Scientist: The target is a CVNH domain protein from Ceratobasidium sp. AG-Ba: MSFSRNSRNIHLEGDATLVAECERAGGRGFANSTLNLNTCLGNIDGSFKWGQTDYSLTALNVRLEGTVLKARLQRAESAAEFKESQVNLDDHIENHNGQLRYTP

The starting binder is a nanobody, numbered sequentially along its chain: QVQLQESGGGLVQPGGSLRLSCIASGRTSSLYAMGWFRQVPGKERTFVSGINLDTGNAYYVNSVKGRFTISRDRAKNTVYLQMNSLKPEDTAVYYCAAKPRNYMYDYWGQGTQVTVSS

Backbone model:
Amino acid sequence: MSFSRNSRNIHLEGDATLVAECERAGGRGFANSTLNLNTCLGNIDGSFKWGQTDYSLTALNVRLEGTVLKARLQRAESAAEFKESQVNLDDHIENHNGQLRYTP
Amino acid sequence: QVQLQESGGGLVQPGGSLRLSCIASGRTSSLYAMGWFRQVPGKERTFVSGINLDTGNAYYVNSVKGRFTISRDRAKNTVYLQMNSLKPEDTAVYYCAAKPRNYMYDYWGQGTQVTVSS
Repeated sequence: MSFSRNSRNIHLEGDATLVAECERAGGRGFANSTLNLNTCLGNIDGSFKWGQTDYSLTALNVRLEGTVLKARLQRAESAAEFKESQVNLDDHIENHNGQLRYTP
Repeated sequence: QVQLQESGGGLVQPGGSLRLSCIASGRTSSLYAMGWFRQVPGKERTFVSGINLDTGNAYYVNSVKGRFTISRDRAKNTVYLQMNSLKPEDTAVYYCAAKPRNYMYDYWGQGTQVTVSS
């Protein structure tokens, strides 16, 4: 289930740390949770790629707008080119009992 | 503050090899990644390779994949770029750069010249 449906105060710290208050199972309040997106997102030729790592190594202007992570990602085909790219974190990030988790 | 010192550049024939080193000193515990950029006169500085200092995961631009290998020695705060099968197109000044966890590549070395010619 997409984490945004039962999480609040969703934001990015630095280039890669997703932070949210995530509701615990059974409506038992909220837990502070973080997830290092560099562990589950990479940059393949200027596009975000789930299941890869370390997208921030070759990223500029990284920001989070709602649940959409946006950045300029370096192209592999041309080292001087960057591509404005985005990925919706709701596609693969879930709230499991108050904890943010990447789900393939 | 972080200071970076490159070494290992020089003149080599096509097909040859060089190994660049970059030693980081100062507040190195704040660093997430180190990498190599290169610059040909009159052109922008471009990314070559980078490495996550915690995990050792490496990234390469396509033009160097299979020929260059980035690695790290955590004990020495040193990053290496092994450059094999060098081509004239690899001729450039190579810069070491370091990226703190919450910032862009903010620290840069002085550059070391690599020249590949007959």

Where do they meet?

Colleague: The nanobody sits over the target's helical L57 and neighboring T58. Its CDR1 and CDR2 loops reach target D54, CDR3 reaches G14, D15 and L60, and the framework meets the stretch from Q74 to A80. Each effect comes from rating a predicted interface, so structures and outcomes alike are computed, not measured.

Scientist: Each step mutates the parent sequence, the best binder so far. What does A33->I do in CDR1, where alanine rests against target L57?

Colleague: The predicted effect is strongly negative, and the variant has no reliable placement on the target. A branched side chain probably needs more room than L57 leaves.

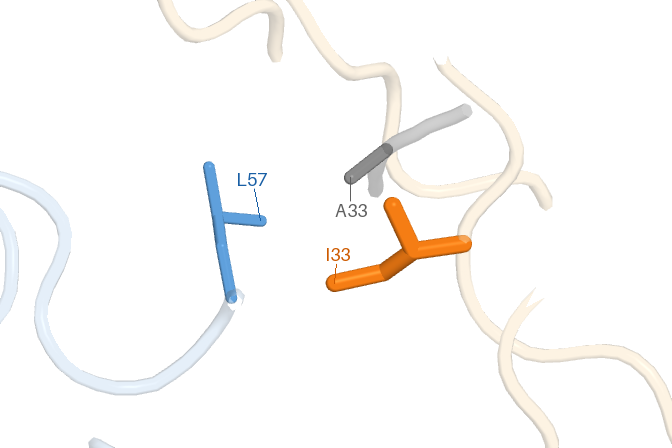
A33->I beside target L57, with the old side chain gray, the new one orange and target residues blue. Each close-up shows one of several predicted models, with close polar atoms joined by dashes; only those that persist from model to model count as bonds in the text.

Scientist: In CDR3, N102 lies against target G14. How does N102->Q fare?

Colleague: It is a poorer predicted binder. The amide is kept on a longer side chain, but with the binding geometry uncertain, the contacts offer no explanation.

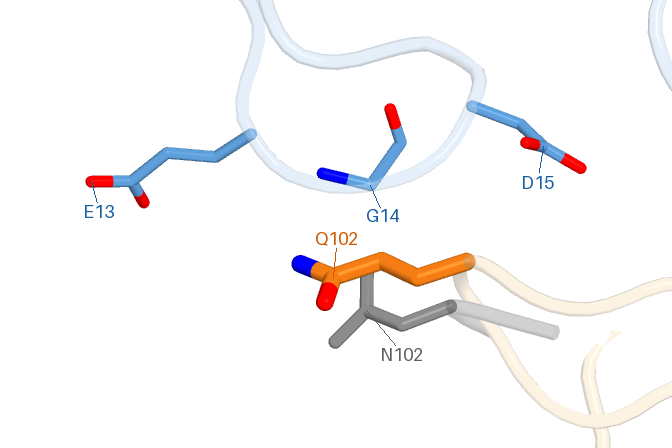
N102->Q, overlaid on the parent's pose, near target E13, G14 and D15.

Scientist: Next come Y32->V, M104->V and Y105->H together. In CDR1, Y32 hydrogen-bonds to target N38 and D54 and leans on L57. In CDR3, M104 touches target L60, and Y105 bonds to the backbone of target L57.

Colleague: That variant is expected to be a weaker binder. No dependable complex emerges, and the loss cannot be assigned to any one mutation.

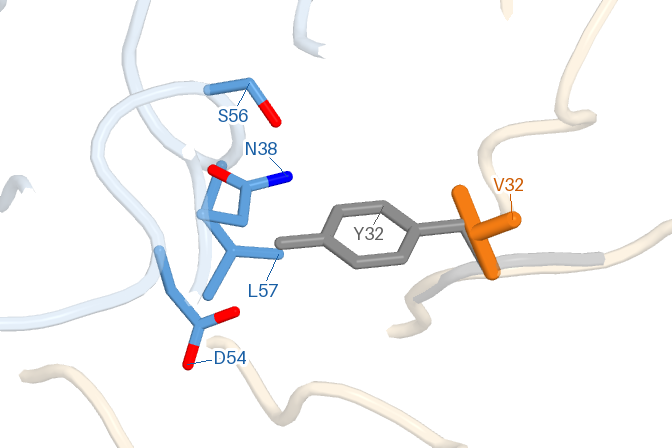
Y32->V, overlaid on the parent's pose, near target N38, D54 and L57.

Scientist: What about Y32->H alone, at that same contact with target N38, D54 and L57?

Colleague: The predicted effect is negative, with no clear placement. Histidine is aromatic and polar, but may be too short to reach the tyrosine's partners.

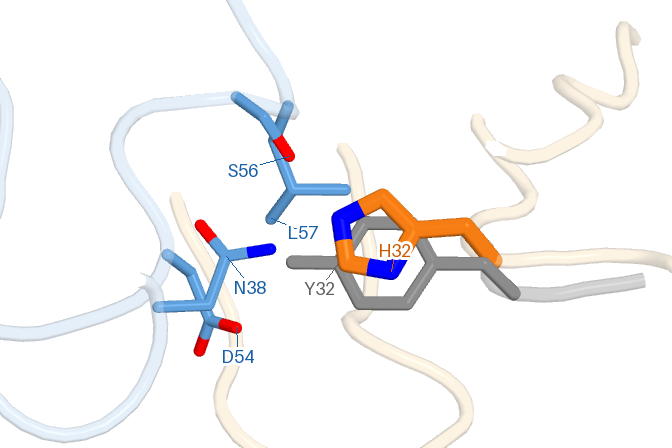
Y32->H, overlaid on the parent's pose, near target N38, D54 and L57.

Scientist: And Y32->N, facing those three target residues?

Colleague: It too is a poorer predicted binder, and its orientation is unresolved. Asparagine can form hydrogen bonds, so polarity alone seems insufficient. Tyrosine probably fits because its ring covers the leucine while its hydroxyl reaches polar partners.

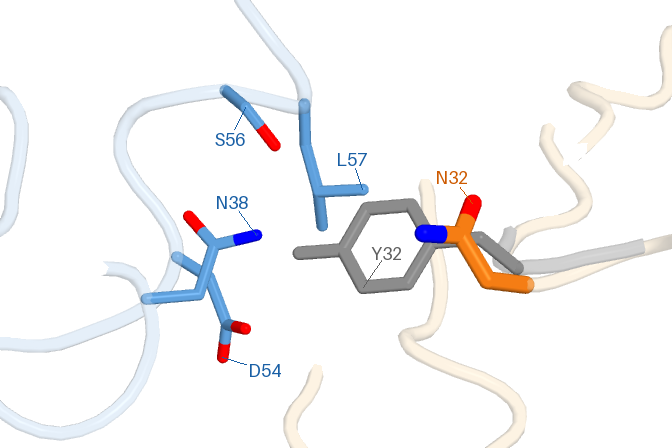
Y32->N with target N38, D54, S56 and L57.

Scientist: In CDR2, Y59 sits against target T58. What happens with Y59->N?

Colleague: Binding is expected to be weaker. The complex is uncertain, but a small amide plausibly cannot replace the ring's broad packing surface.

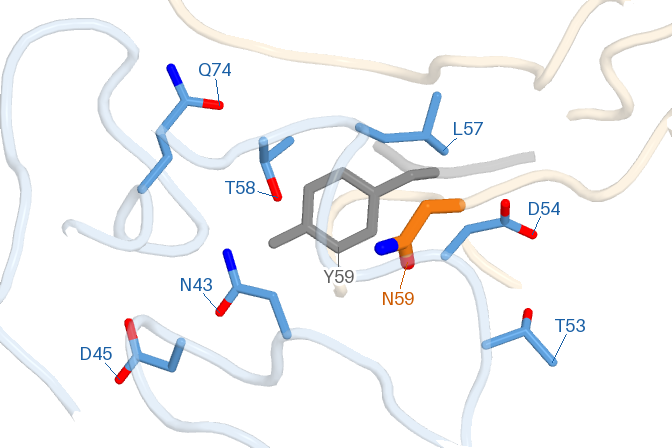
Y59->N near target N43, T58 and Q74.

Scientist: N52, also in CDR2, touches and hydrogen-bonds to target D54. What does N52->G do?

Colleague: It has a negative predicted effect and leaves no trustworthy arrangement. Removing the side chain presumably costs both interactions and may loosen the loop.

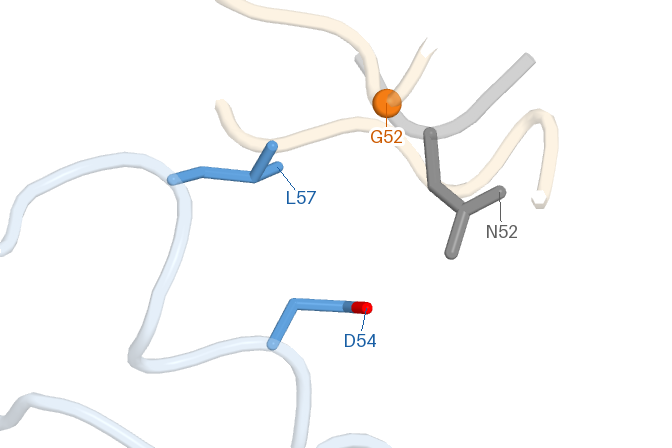
N52->G beside target D54 and L57.

Scientist: How about N102->G, back at the contact with target G14?

Colleague: That gives a poorer predicted binder, again without a settled placement. Lost packing or added flexibility could be responsible. The starting design remains the parent sequence.

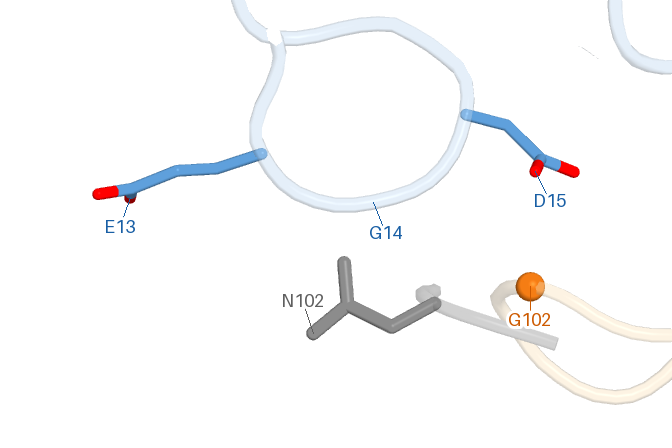
N102->G near target E13, G14 and D15.

Scientist: Y59->F removes just the hydroxyl from the ring on target T58. What follows?

Colleague: The predicted effect is positive, and F59 enters the parent sequence. The ring keeps target T58 and adds Q74 and A76. Elsewhere, binder N62 gains packing against target E77, while binder Y32 loses its bond to N38. Taken with the asparagine result, this suggests the patch suits a nonpolar ring.

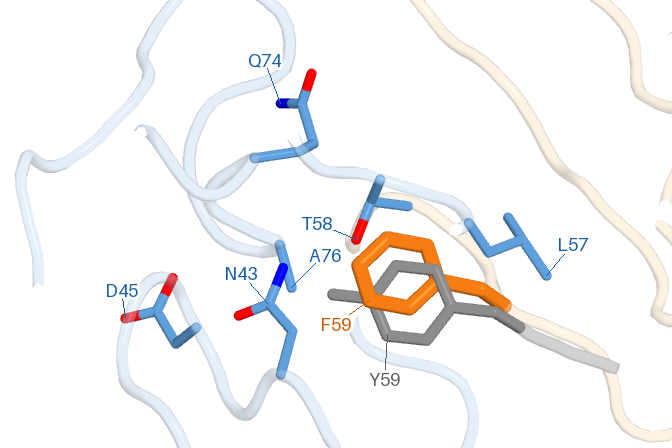
Y59->F near target T58, Q74 and A76.

Scientist: Y103 in CDR3 only grazes target D15. What about Y103->T?

Colleague: It is expected to be a much weaker binder, with no reliable docking. So faint a contact doesn't explain that. Threonine branches close to the backbone, which might disfavor the shape this loop needs.

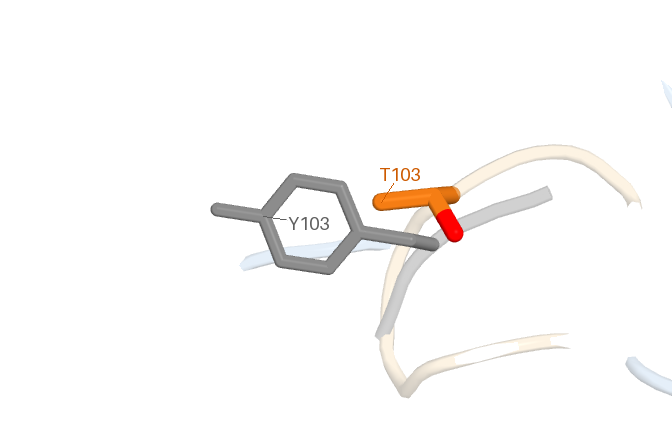
Y103->T, overlaid on the parent's pose, with no target residue close enough to draw.

Scientist: In the current parent sequence, M104 has no consistent target contact. What does M104->W do?

Colleague: It makes a better predicted binder and is carried forward. Tryptophan spreads across target T58, A59, L60 and F82, and binder Y32 regains its bond to N38. The large indole likely covers a mostly hydrophobic surface that flexible methionine doesn't hold.

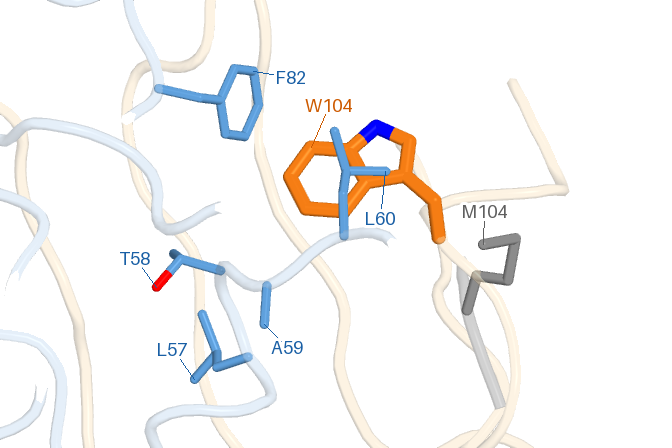
M104->W near target T58, A59, L60 and F82.

Scientist: The next step combines I51->V in CDR2 with R101->N and N102->Q in CDR3. Beforehand, I51 brushes target L57, R101 brushes target D15, and N102 rests on target G14.

Colleague: Together their predicted effect is positive, so all three stay. V51 remains marginal and Q102 keeps the G14 contact, while N101 forms a backbone-to-backbone hydrogen bond with target D15. That bond may help, but no mutation is isolated here. N102->Q alone has a negative predicted effect in the starting design, so either context matters or its companions outweigh it.

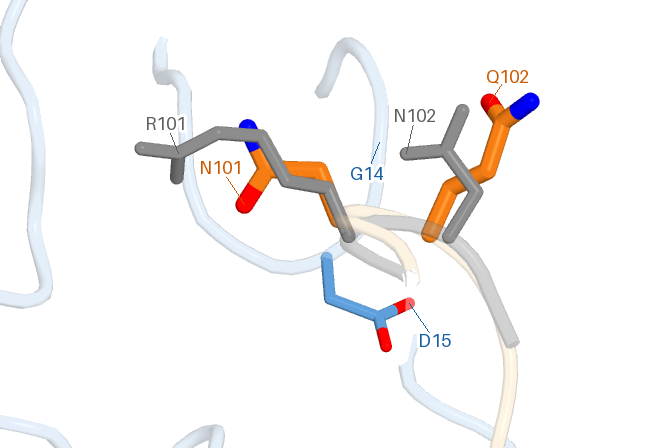
N102->Q and R101->N beside target G14 and D15.

Scientist: Binder Y103 still hardly reaches target D15. How does Y103->G fare?

Colleague: It is expected to be a stronger binder and becomes the parent sequence. The G103 backbone hydrogen-bonds to target D15. Glycine may permit a turn that tyrosine hinders and threonine hinders more, although the neighboring residues also differ from those in the threonine step.

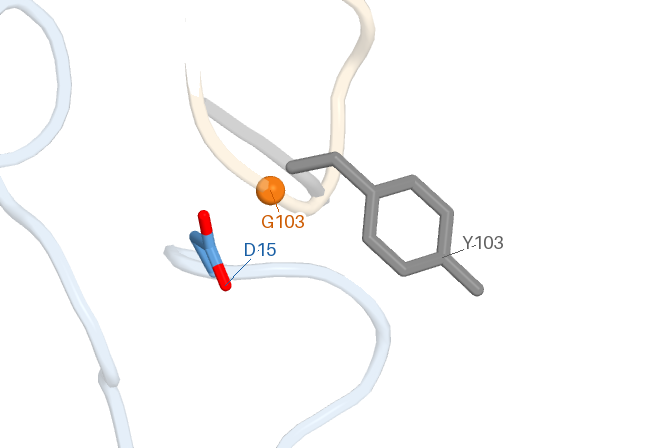
Y103->G beside target D15.

Scientist: Now take F59->Y, K99->R and W104->G. F59 contacts target N43, T58, Q74 and A76. K99, in CDR3, forms a salt bridge with target D15, bonds to the S56 backbone and touches L57. W104 covers target T58, A59, L60 and F82.

Colleague: The combination is a poorer predicted binder. Y59 merely skims target L57, and G104 holds no steady contact. R99 keeps the salt bridge and bonds to the backbone of target S56, L57 and A59. Binder A33 and F47 also pick up target L57, and binder E44 meets A80. The lost aromatic packing probably outweighs these gains, though the mutations can't be separated.

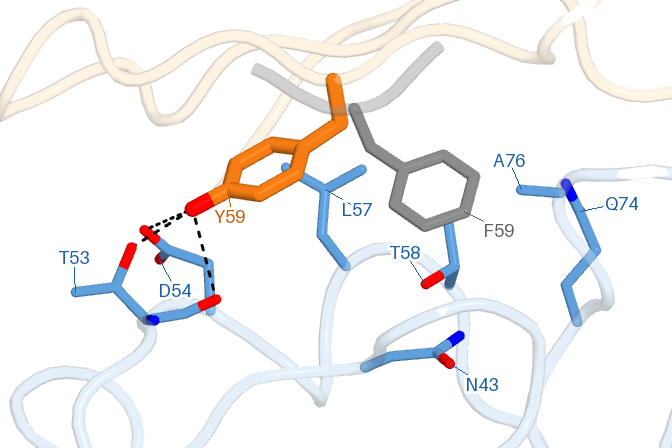
F59->Y near target N43, L57, T58, Q74 and A76.

Scientist: What about Y32->T, F59->Y and Q102->F? Y32 bonds to target N38, D54 and the backbone of L57, and also packs against that leucine. F59 has the same partners as before, and Q102 touches target G14 and D15.

Colleague: The predicted effect is strongly negative, and the nanobody shifts. T32 has no lasting contact, Y59 moves onto target L57, and F102 keeps only G14. Binder T55 gains a bond to target D54 and W104 reaches Q74, but binder T46, F47 and N52 lose packing with target A80, Q74 and D54, respectively. Losing Y32 plausibly contributes, given the earlier single mutations there.

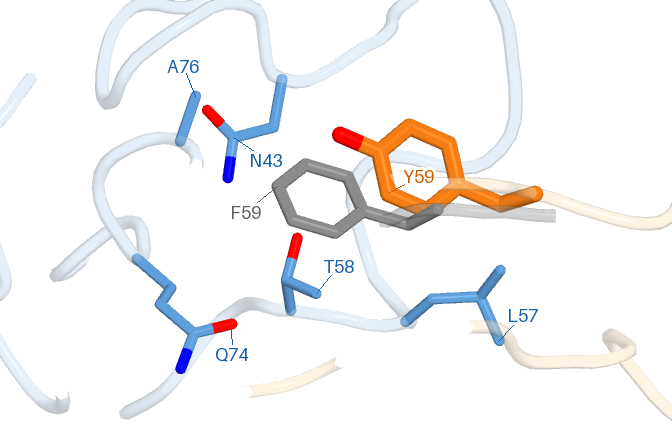
F59->Y with target L57, T58, Q74 and A76.

Scientist: F59->Y, N101->R and Q102->N restore three starting residues. In the parent sequence, F59 covers the patch around target T58, N101 makes its backbone bond with target D15, and Q102 touches G14 and D15. What is the result?

Colleague: A much poorer predicted binder. Y59 keeps target N43 and T58 but trades packing on Q74 and A76 for a bond to the Q74 backbone. R101 scarcely meets target D15, while N102 touches G14 and bonds to the D15 backbone. The new hydrogen bonds apparently don't repay what is lost, though each mutation's share is unknown.

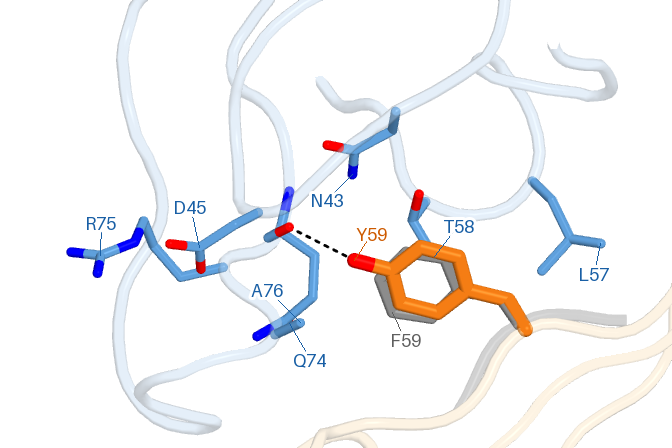
F59->Y near target N43, T58, Q74 and A76.

Scientist: K99->E reverses the charge of the residue that pairs with target D15 and contacts S56 and L57. What happens?

Colleague: Binding is expected to be much weaker, and no credible complex forms. Glutamate likely repels D15, whereas lysine and arginine can both form the salt bridge.

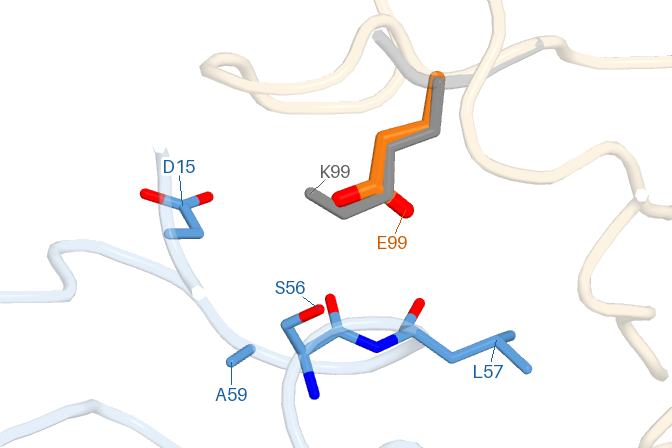
K99->E, overlaid on the parent's pose, near target D15, S56, L57 and A59.

Scientist: G50 in CDR2 makes only glancing contact with target L57. What does G50->F do?

Colleague: Its predicted effect is negative. F50 lies against target T58, and binder F47 gains a backbone bond with target A79 and packing with F82. However, binder F59 loses target N43, and K99 loses its bond to the S56 backbone. The added bulk may displace better interactions than it creates.

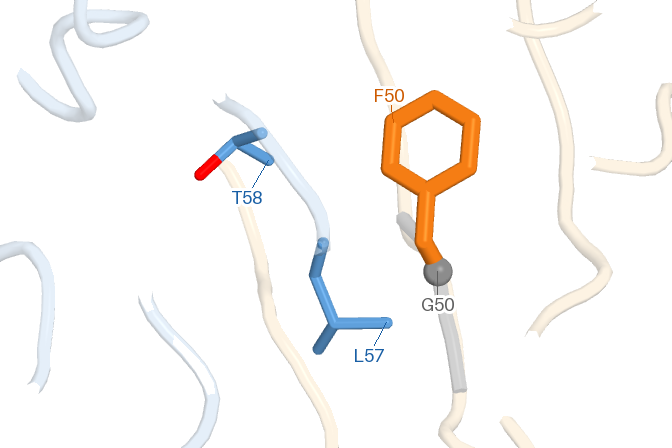
G50->F beside target L57 and T58.

Scientist: Which design comes out best overall?

Colleague: The one carrying I51->V, Y59->F, R101->N, N102->Q, Y103->G and M104->W. It has a confidently modelled interface and is a far better predicted binder than the start: QVQLQESGGGLVQPGGSLRLSCIASGRTSSLYAMGWFRQVPGKERTFVSGVNLDTGNAFYVNSVKGRFTISRDRAKNTVYLQMNSLKPEDTAVYYCAAKPNQGWYDYWGQGTQVTVSS

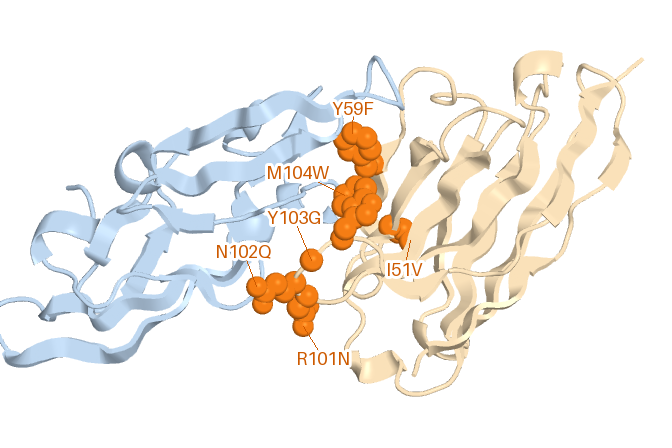
The whole final complex, with the target pale blue, the binder pale orange and side chains that differ from the start as orange spheres.

Scientist: So what does this target want from a binder?

Colleague: The predictions favor three aromatic binder residues around target L57 and T58: tyrosine at 32, which also bonds to N38 and D54, phenylalanine at 59, reaching Q74 and A76, and tryptophan at 104, covering L60 and F82. Opposite target D15, they favor a positive charge at 99 and a CDR3 backbone close enough to hydrogen-bond, as with N101, Q102 and G103. Binder N52 supplies an amide for target D54. Binder N57, Y105 and framework residues T46, F47, V61 and N62 complete the interface, though none is varied alone.

The predictions argue against bulk at 33 or 50, smaller replacements for the rings at 32 and 59, glycine at 52 or 102, threonine at 103 and a negative charge at 99.